# Substitutions in a minibinder against a bacterial DUF427 protein

The target is a bacterial protein containing a DUF427 domain. Its binding site is built mostly from loops, with contributions from strands and a helix, and it mixes aromatic, aliphatic and charged side chains.

Target sequence: MVMTFVNEGVSVEAELLEDRAPRTCRTVWNLLPLEGEVVHAVYSGSEVVYKFPKMVSIPPENVTSRTLPGDVAYFSIQGGESYFYPKSLAEICWFYDRDARPSSPEGPVQVSVFARIVGDATEFYKVCRRIRREGYKTIRFSRA

The starting design is a helical minibinder of 64 residues: GLMERFKKLALEQMALVRKGKKEGKTKEQIFALFVPLIADRGMDEYFTPAEKRSLHEHIYDYVD

Co-folded model of the target and the binder:
């Protein structure tokens, strides 16, 4: 899977973890290409978030509340399960530095890790870091 | 602790946005109230301007 900041022209590859998260990998792969706005997380440290425009429901796979730099994950919550999430949502989110931990204002949350950024991500992570000051950017997820 | 302060602020921000929508305020009119609330709670140092905007847009889109 390729992840591209469209306006910056900066890309990385993310290796799908098909052995550990087969359903999540298949579901996301079948939805590619995906393109849309991303925002920097407020509560989670070095995390970038892409919200699905329509709800995408995938059972939890390869879950953790303690991600590693390079992890690409799926998060969802049903509306009303938490005070901060009155409506259902689903996200692809990724973590780009060691301070990141998936969190809400209520504390850490679990995410399904389904891919890992590989290769030289230096420029990609610099763009991720700039979202905190520049505001939203546009990501594209593609098969190639 | 700090996490409890974030929770309390998030609840107040959600209430502020709900009230603004009920009163017929625009998204930007509500944002003009959203930002000072952060400072009034002593929490301004934890947010960049971009984070204040993205958090407001999230809350605005998801509360009624």
């Amino acid at each position: 899977m390729v992840m591209t900041f469209v306006n910056e022209g900066v890309s990385v590859e993310a290796e799908l973890l098909e052995d550990r998260a087969p359903r999540t990998c298949r579901t996301v792969w079948n939805l590619l290409p995906l393109e849309g706005e991303v925002v920097h997380a407020v509560y989670s440290g070095s995390e970038v978030v892409y919200k699905f425009p329509k709800m995408v429901s995938i059972p939890p796979e390869n879950v953790t509340s303690r991600t590693l730099p390079g992890d690409v994950a799926y998060f969802s919550i049903q509306g009303g399960e938490s005070y901060f999430y009155p409506k259902s949502l689903a996200e692809i989110c990724w973590f780009y530095d060691r301070d990141a931990r998936p969190s809400s204002p209520e504390g850490p949350v679990q995410v399904s890790v389904f891919a890992r950024i590989v290769g030289d991500a230096t420029e990609f992570y610099k763009v991720c870091r700039r979202i905190r000051r520049e505001g939203y950017k546009t990501i594209r997820f593609s098969r190639a | 602790g700090l996490m409890e302060r974030f929770k309390k602020l998030a609840l107040e921000q959600m209430a502020l946005v709900r009230k603004g929508k009920k009163e017929g305020k625009t998204k930007e009119q509500i944002f003009a109230l959203f930002v000072p609330l952060i400072a009034d709670r002593g929490m301004d140092e934890y947010f960049t301007p971009a984070e204040k905007r993205s958090l407001h847009e999230h809350i605005y889109d998801y509360v009624d």

Every structure and binding outcome here comes from computation, and none has been measured.

The binder's first helix lies against target Tyr43, Tyr83, Phe84 and Pro105. Its third helix runs from target Arg132, past Val42, to the loop holding Phe84 through Leu89. Each step alters the best design so far, the incumbent, and is compared with it.

## Step 1: Y62Q

What happens when glutamine replaces tyrosine near the end of the third helix?

Prediction: Y62Q ranks far better and becomes the incumbent. Tyr62 rests against target Pro86, Lys87 and Leu89, whereas Gln62 lies along Tyr85, Pro86 and Lys87 and hydrogen-bonds to the Lys87 backbone. Nearby, binder His58 switches its hydrogen bond from target Lys51 to the Phe84 backbone, and binder Asp61 pairs with that lysine. A slim amide seems to suit the loop's exposed backbone.

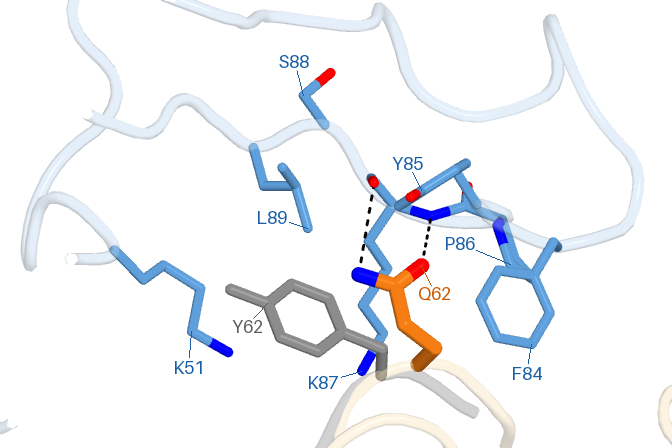
Y62Q beside target Phe84 through Leu89, with the old side chain gray, the new one orange and target residues blue. These views use one predicted model apiece and draw its polar contacts as dashes; the text counts only contacts that most of the models share.

## Step 2: A50T+Q62E

How does the third helix take a threonine and a glutamate together?

Prediction: A50T+Q62E is far less likely to bind, by the model, and is dropped. Binder Ala50 only grazes the target around Arg133, while Gln62 bonds to the Lys87 backbone. The variant has no reliable placement, and this step alone cannot separate the two substitutions.

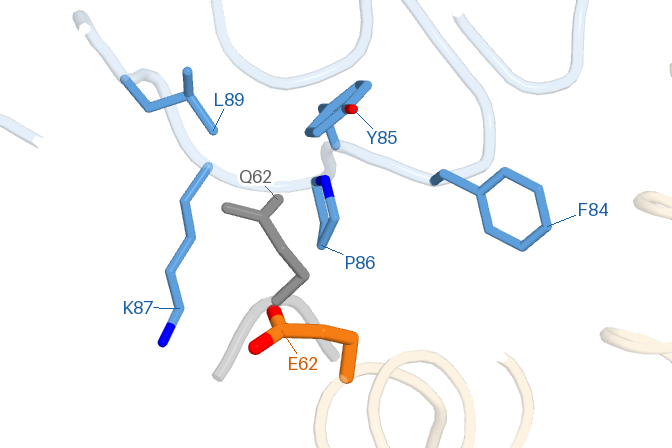
Q62E with target Tyr85, Pro86 and Lys87.

## Step 3: E51W

What if tryptophan replaces a charged residue early in the third helix?

Prediction: E51W ranks worse, so Glu51 stays. The glutamate forms a salt bridge with target Arg132. Tryptophan gives up that pairing, though it still touches Arg132 and also reaches His40 and Val42. Its large, rigid ring may fit too awkwardly to repay the loss.

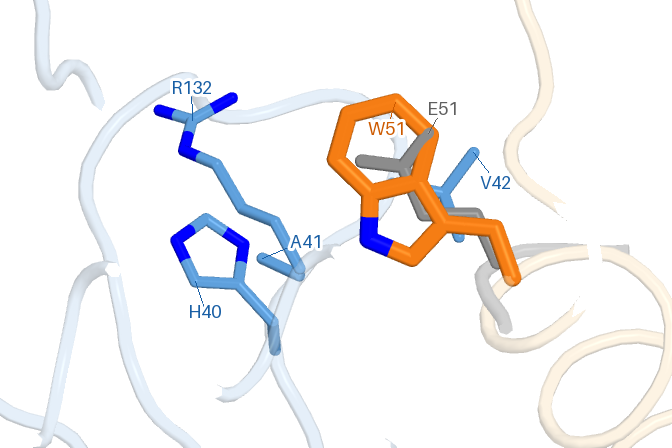
E51W with target His40, Val42 and Arg132.

## Step 4: D64K

What does reversing the charge of the binder's C-terminal residue do?

Prediction: With D64K, predicted affinity falls sharply, and the incumbent stands. Asp64 forms a salt bridge with target Lys87, while the variant cannot be placed with confidence. Lysine would set like charges side by side, plausibly turning attraction into repulsion.

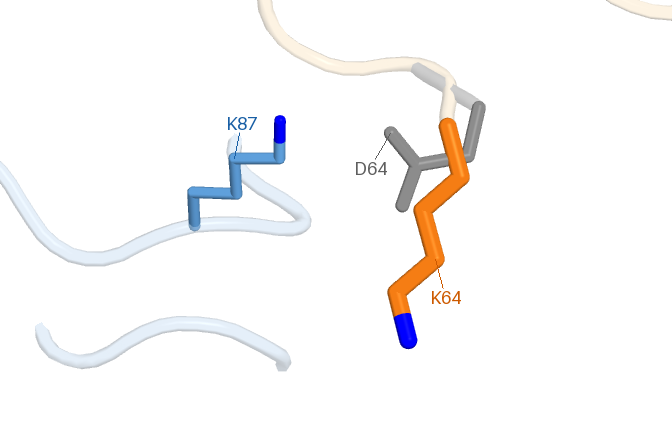
D64K laid onto the earlier design's pose, beside target Lys87.

## Step 5: M14S

How does serine compare with methionine in the first helix?

Prediction: M14S is predicted to be strongly deleterious and is not kept. Met14 lies across target Tyr83, Phe84 and Pro86, and no dependable complex emerges with serine. A short, polar side chain probably cannot cover these rings as a long, nonpolar one does.

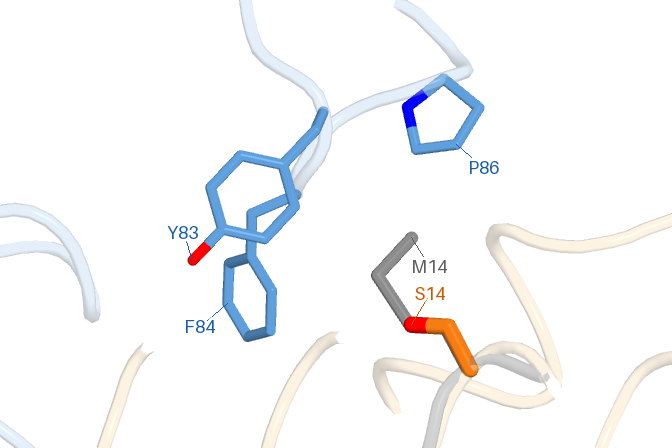
M14S laid onto the earlier design's pose, with target Tyr83, Phe84 and Pro86.

## Step 6: E51L

What about leucine at binder position 51?

Prediction: E51L is predicted to boost binding and joins the incumbent. Like tryptophan, leucine forfeits the salt bridge and touches target His40, Val42 and Arg132. Binder Thr48 also settles against Arg132, while binder His58 loses its backbone hydrogen bond. Since leucine and tryptophan reach the same residues, size and shape probably explain their different outcomes.

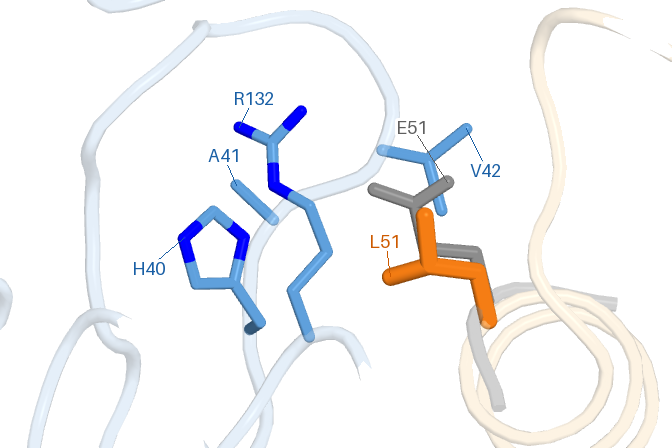
E51L with target His40, Val42 and Arg132.

## Step 7: Q62A

What follows from trimming binder Gln62 to alanine?

Prediction: Q62A ranks far worse, and glutamine remains. The model finds no convincing arrangement for this variant. A methyl group cannot reproduce glutamine's reach along target Tyr85 and Pro86 or offer a hydrogen bond to Lys87, which likely accounts for the drop.

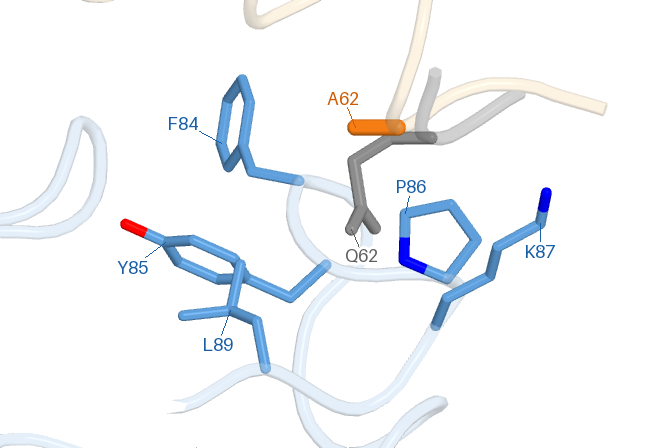
Q62A with target Tyr85, Pro86 and Lys87.

## Step 8: F6Y

Does adding a hydroxyl to binder Phe6 matter?

Prediction: F6Y is predicted to be neutral and is not adopted. Either ring leans from the first helix onto target Tyr43. Far from the substitution, binder Glu57 gains a hydrogen bond to target Tyr136, without an evident benefit.

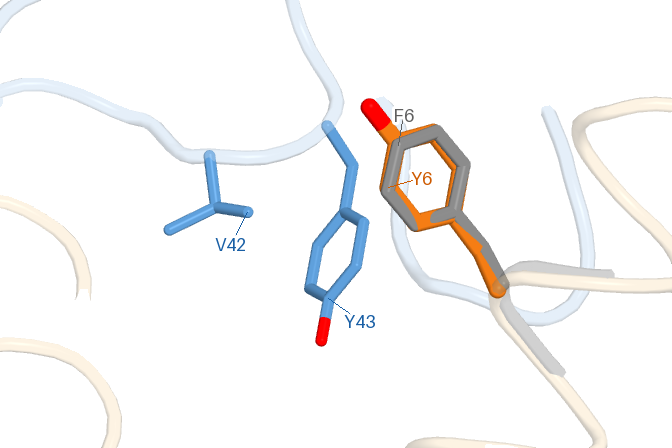
F6Y with target Val42 and Tyr43.

## Step 9: E57D+H58F

What comes of changing two neighbors in the third helix?

Prediction: Predicted affinity rises with E57D+H58F, and both are carried forward. Glu57 has no steady partner in the incumbent, whereas Asp57 hydrogen-bonds to target Tyr136. Phe58 keeps histidine's contacts with target Phe84 and Tyr85 and adds Leu89, although binder Leu55 loses touch with Phe84. A nonpolar ring plausibly suits this patch, but neither substitution can be credited alone.

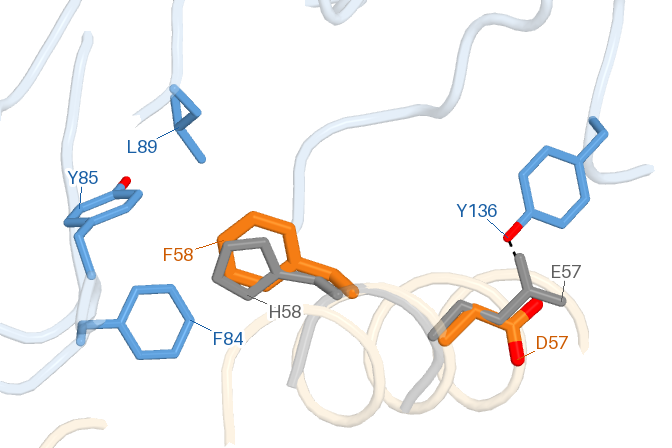
E57D+H58F with target Phe84, Tyr85, Leu89 and Tyr136.

## Step 10: L11K

How does a positive charge fare at binder position 11?

Prediction: L11K ranks about the same, leaving the incumbent in place. Both side chains touch target Tyr83, perhaps because lysine's hydrocarbon stem can stand in for leucine. Binder Gln62 slips away from target Tyr85 at no apparent cost.

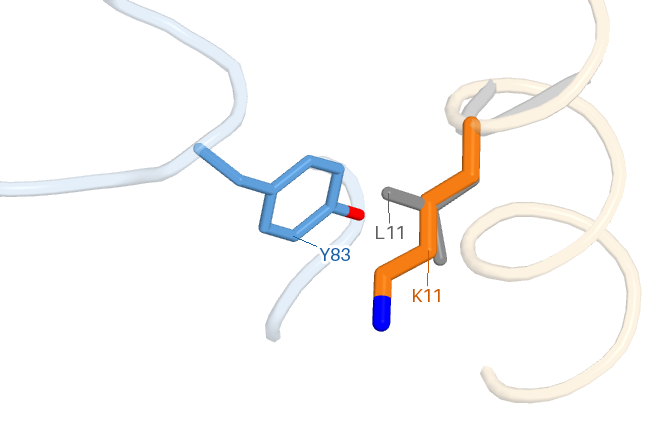
L11K with target Tyr83.

## Step 11: L55Y

What does tyrosine do in the middle of the third helix?

Prediction: L55Y is predicted to diminish binding greatly and is rejected. Tyrosine touches target Val42 and Tyr43 just as leucine does, but contacts shift elsewhere. Binder Met14 loses target Tyr83, binder Thr48 no longer rests on Arg132, and binder Met3 trades Gly107 for Tyr43. The bulky ring may push the binder out of its seat.

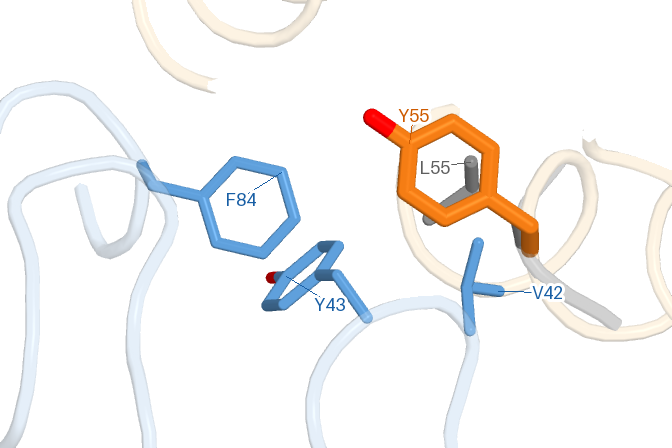
L55Y with target Val42, Tyr43 and Phe84.

## Step 12: F6L

Does binder position 6 need a ring?

Prediction: F6L leaves predicted affinity essentially unchanged, and Phe6 stays. Leucine still reaches target Tyr43, so aromatic character appears dispensable. Binder Met3 and Lys7 lose contact with target Gly107 and Tyr83, respectively, without a clear penalty.

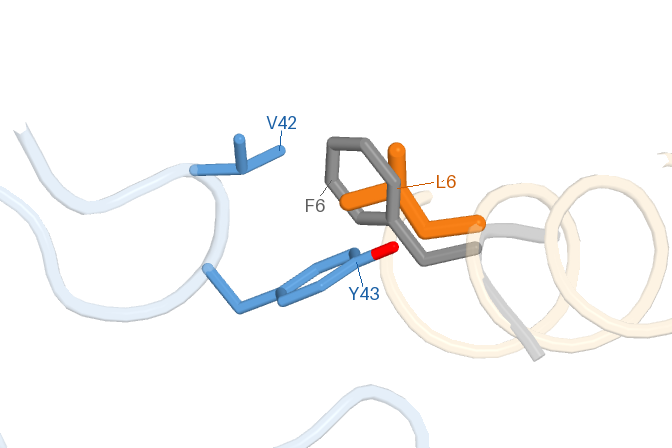
F6L with target Val42 and Tyr43.

## Step 13: S54Y

What if the binder's small Ser54 becomes tyrosine?

Prediction: S54Y is less likely to bind, by the model, and is set aside. Serine touches target Val39, and tyrosine extends to Val42 and Tyr136 as well. Binder Leu51 meanwhile loses Val42, suggesting that the ring crowds out its neighbor on the third helix.

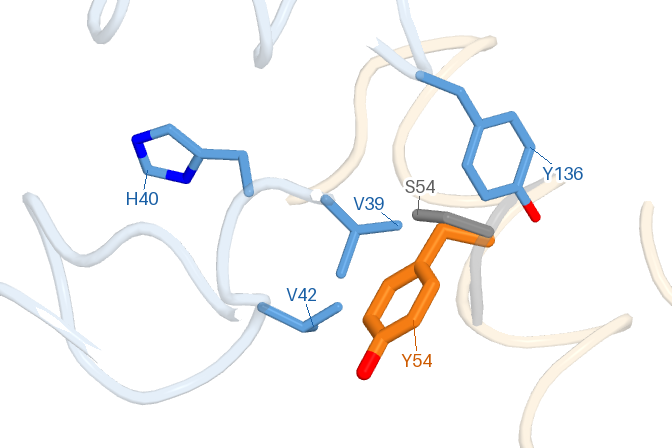
S54Y with target Val39, Val42 and Tyr136.

## Step 14: F6Y+L11K

How do these first-helix substitutions behave in combination?

Prediction: F6Y+L11K ranks level with the incumbent, which is retained. Binder positions 6 and 11 keep their respective target partners, Tyr43 and Tyr83, and binder Gln62 again loses Tyr85. The pair behaves much as each does alone.

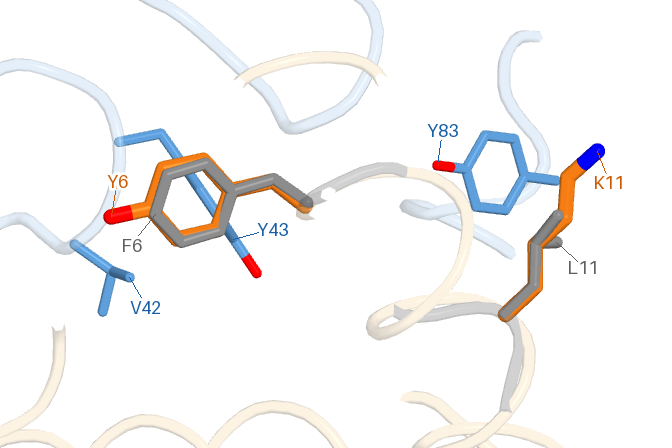
F6Y+L11K with target Val42, Tyr43 and Tyr83.

## Step 15: F6R

What is the effect of arginine at binder position 6?

Prediction: F6R is predicted to be neutral and is not taken up. Where phenylalanine sits against target Tyr43, arginine merely brushes Val42, Tyr43 and Pro105. Close packing at this position apparently contributes little.

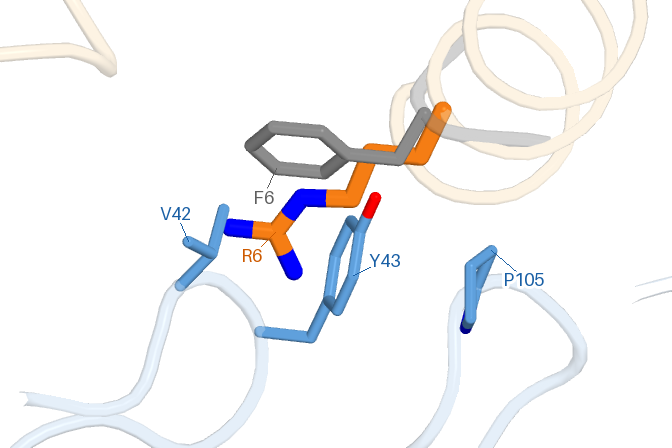
F6R with target Val42, Tyr43 and Pro105.

## Step 16: M3R

And arginine near the start of the first helix?

Prediction: M3R is about as likely to bind, by the model, so Met3 remains. Methionine touches target Pro105 and Gly107, while arginine touches Glu106 and Gly107. No salt bridge appears despite the opposite charges, so this looks like an even trade.

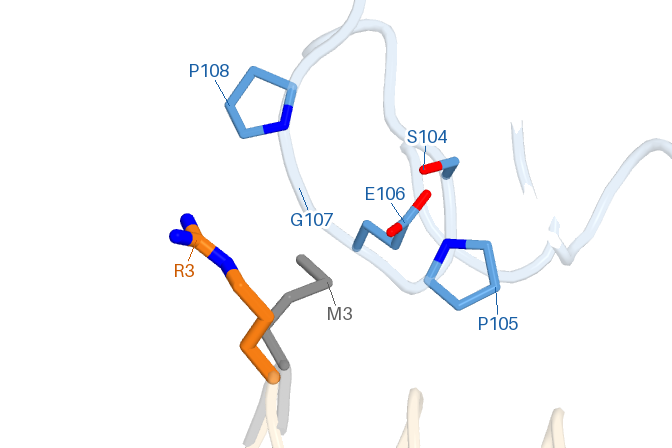
M3R with target Pro105, Glu106 and Gly107.

## Step 17: L55M

How does methionine compare with the binder's Leu55?

Prediction: L55M ranks about the same, and leucine is kept. Methionine preserves the contacts with target Val42 and Tyr43 and adds Phe84. Unlike tyrosine, this flexible chain seems to fit without disturbing the rest of the interface.

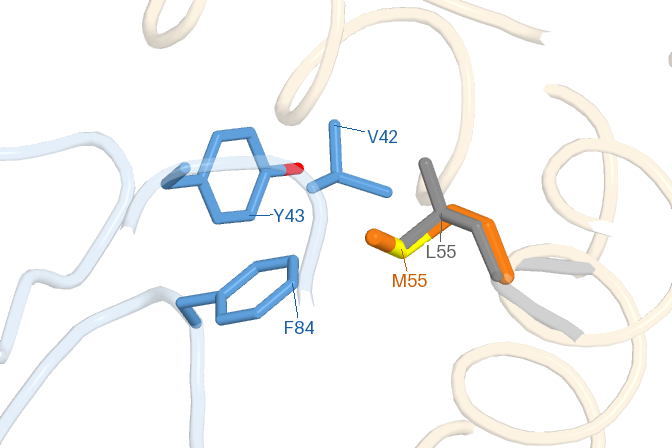
L55M with target Val42, Tyr43 and Phe84.

## Step 18: Q62Y

How does tyrosine fare at binder position 62 now that its helix has changed?

Prediction: Q62Y ranks worse and is discarded. Tyrosine touches target Lys51, Lys87 and Leu89 but gives up Tyr85, Pro86 and the hydrogen bond to the Lys87 backbone. Binder Leu55 also loses target Tyr43. The preference for glutamine thus holds in both backgrounds.

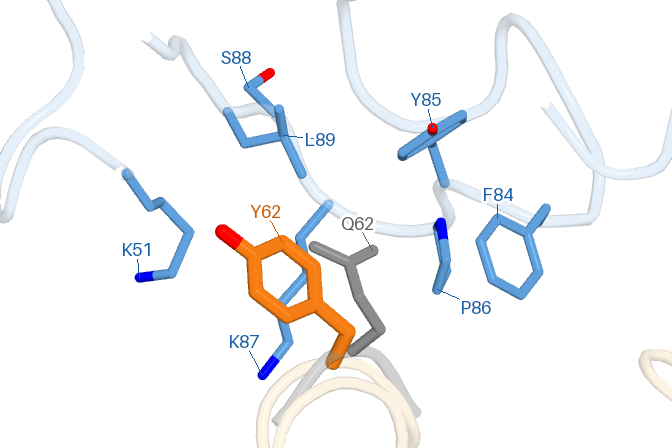
Q62Y with target Lys51 and Phe84 through Leu89.

## Step 19: Q62E

What does glutamate do at binder position 62 on its own?

Prediction: Predicted affinity falls steeply with Q62E, and the incumbent holds. No trustworthy complex is obtained. Glutamate has nearly glutamine's shape, but it is charged and its side chain cannot donate a hydrogen bond, which the target's Lys87 backbone probably requires. This substitution alone could account for step 2.

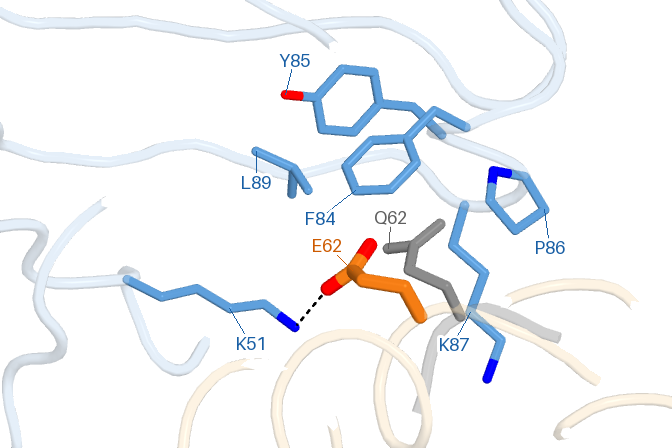
Q62E with target Lys51, Tyr85, Pro86 and Lys87.

## The design with E51L+E57D+H58F+Y62Q

The best design of the series ranks far better than the start, and its interface is predicted with confidence.

Final sequence: GLMERFKKLALEQMALVRKGKKEGKTKEQIFALFVPLIADRGMDEYFTPALKRSLHDFIYDQVD

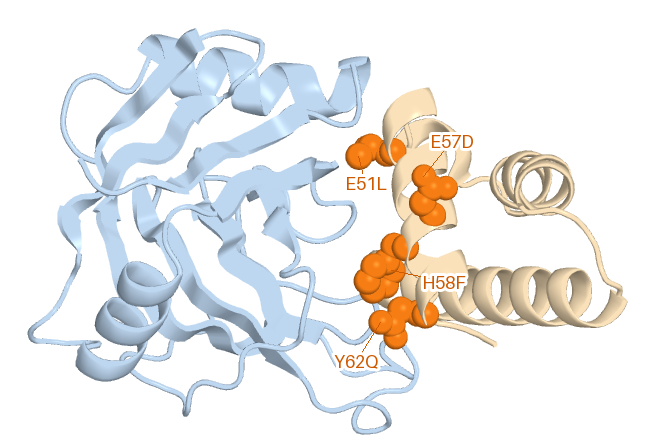
The whole final complex, with the target pale blue, the binder pale orange and the side chains that differ from the start as orange spheres.

## What this target wants from a binder

The predictions favor a close fit to the target loop from Tyr83 to Leu89. On the binder, that means a long nonpolar side chain at position 14, glutamine at 62 to bond with the backbone, and an acidic residue at 64 facing target Lys87. Binder Phe58 on the same loop and Asp57 beside target Tyr136 are favored as a pair.

Around target Val42, the model prefers moderate size: leucine at binder position 51, a small residue such as serine at 54, and leucine or methionine at 55. Binder positions 3, 6 and 11 tolerate every substitution tried, including positive charges.

The predictions argue against large aromatic residues at binder positions 51, 54 and 55, serine at 14, lysine at 64, and alanine, glutamate or tyrosine at 62. A side chain that touches more of the target can still rank worse, so fit appears to matter more than reach.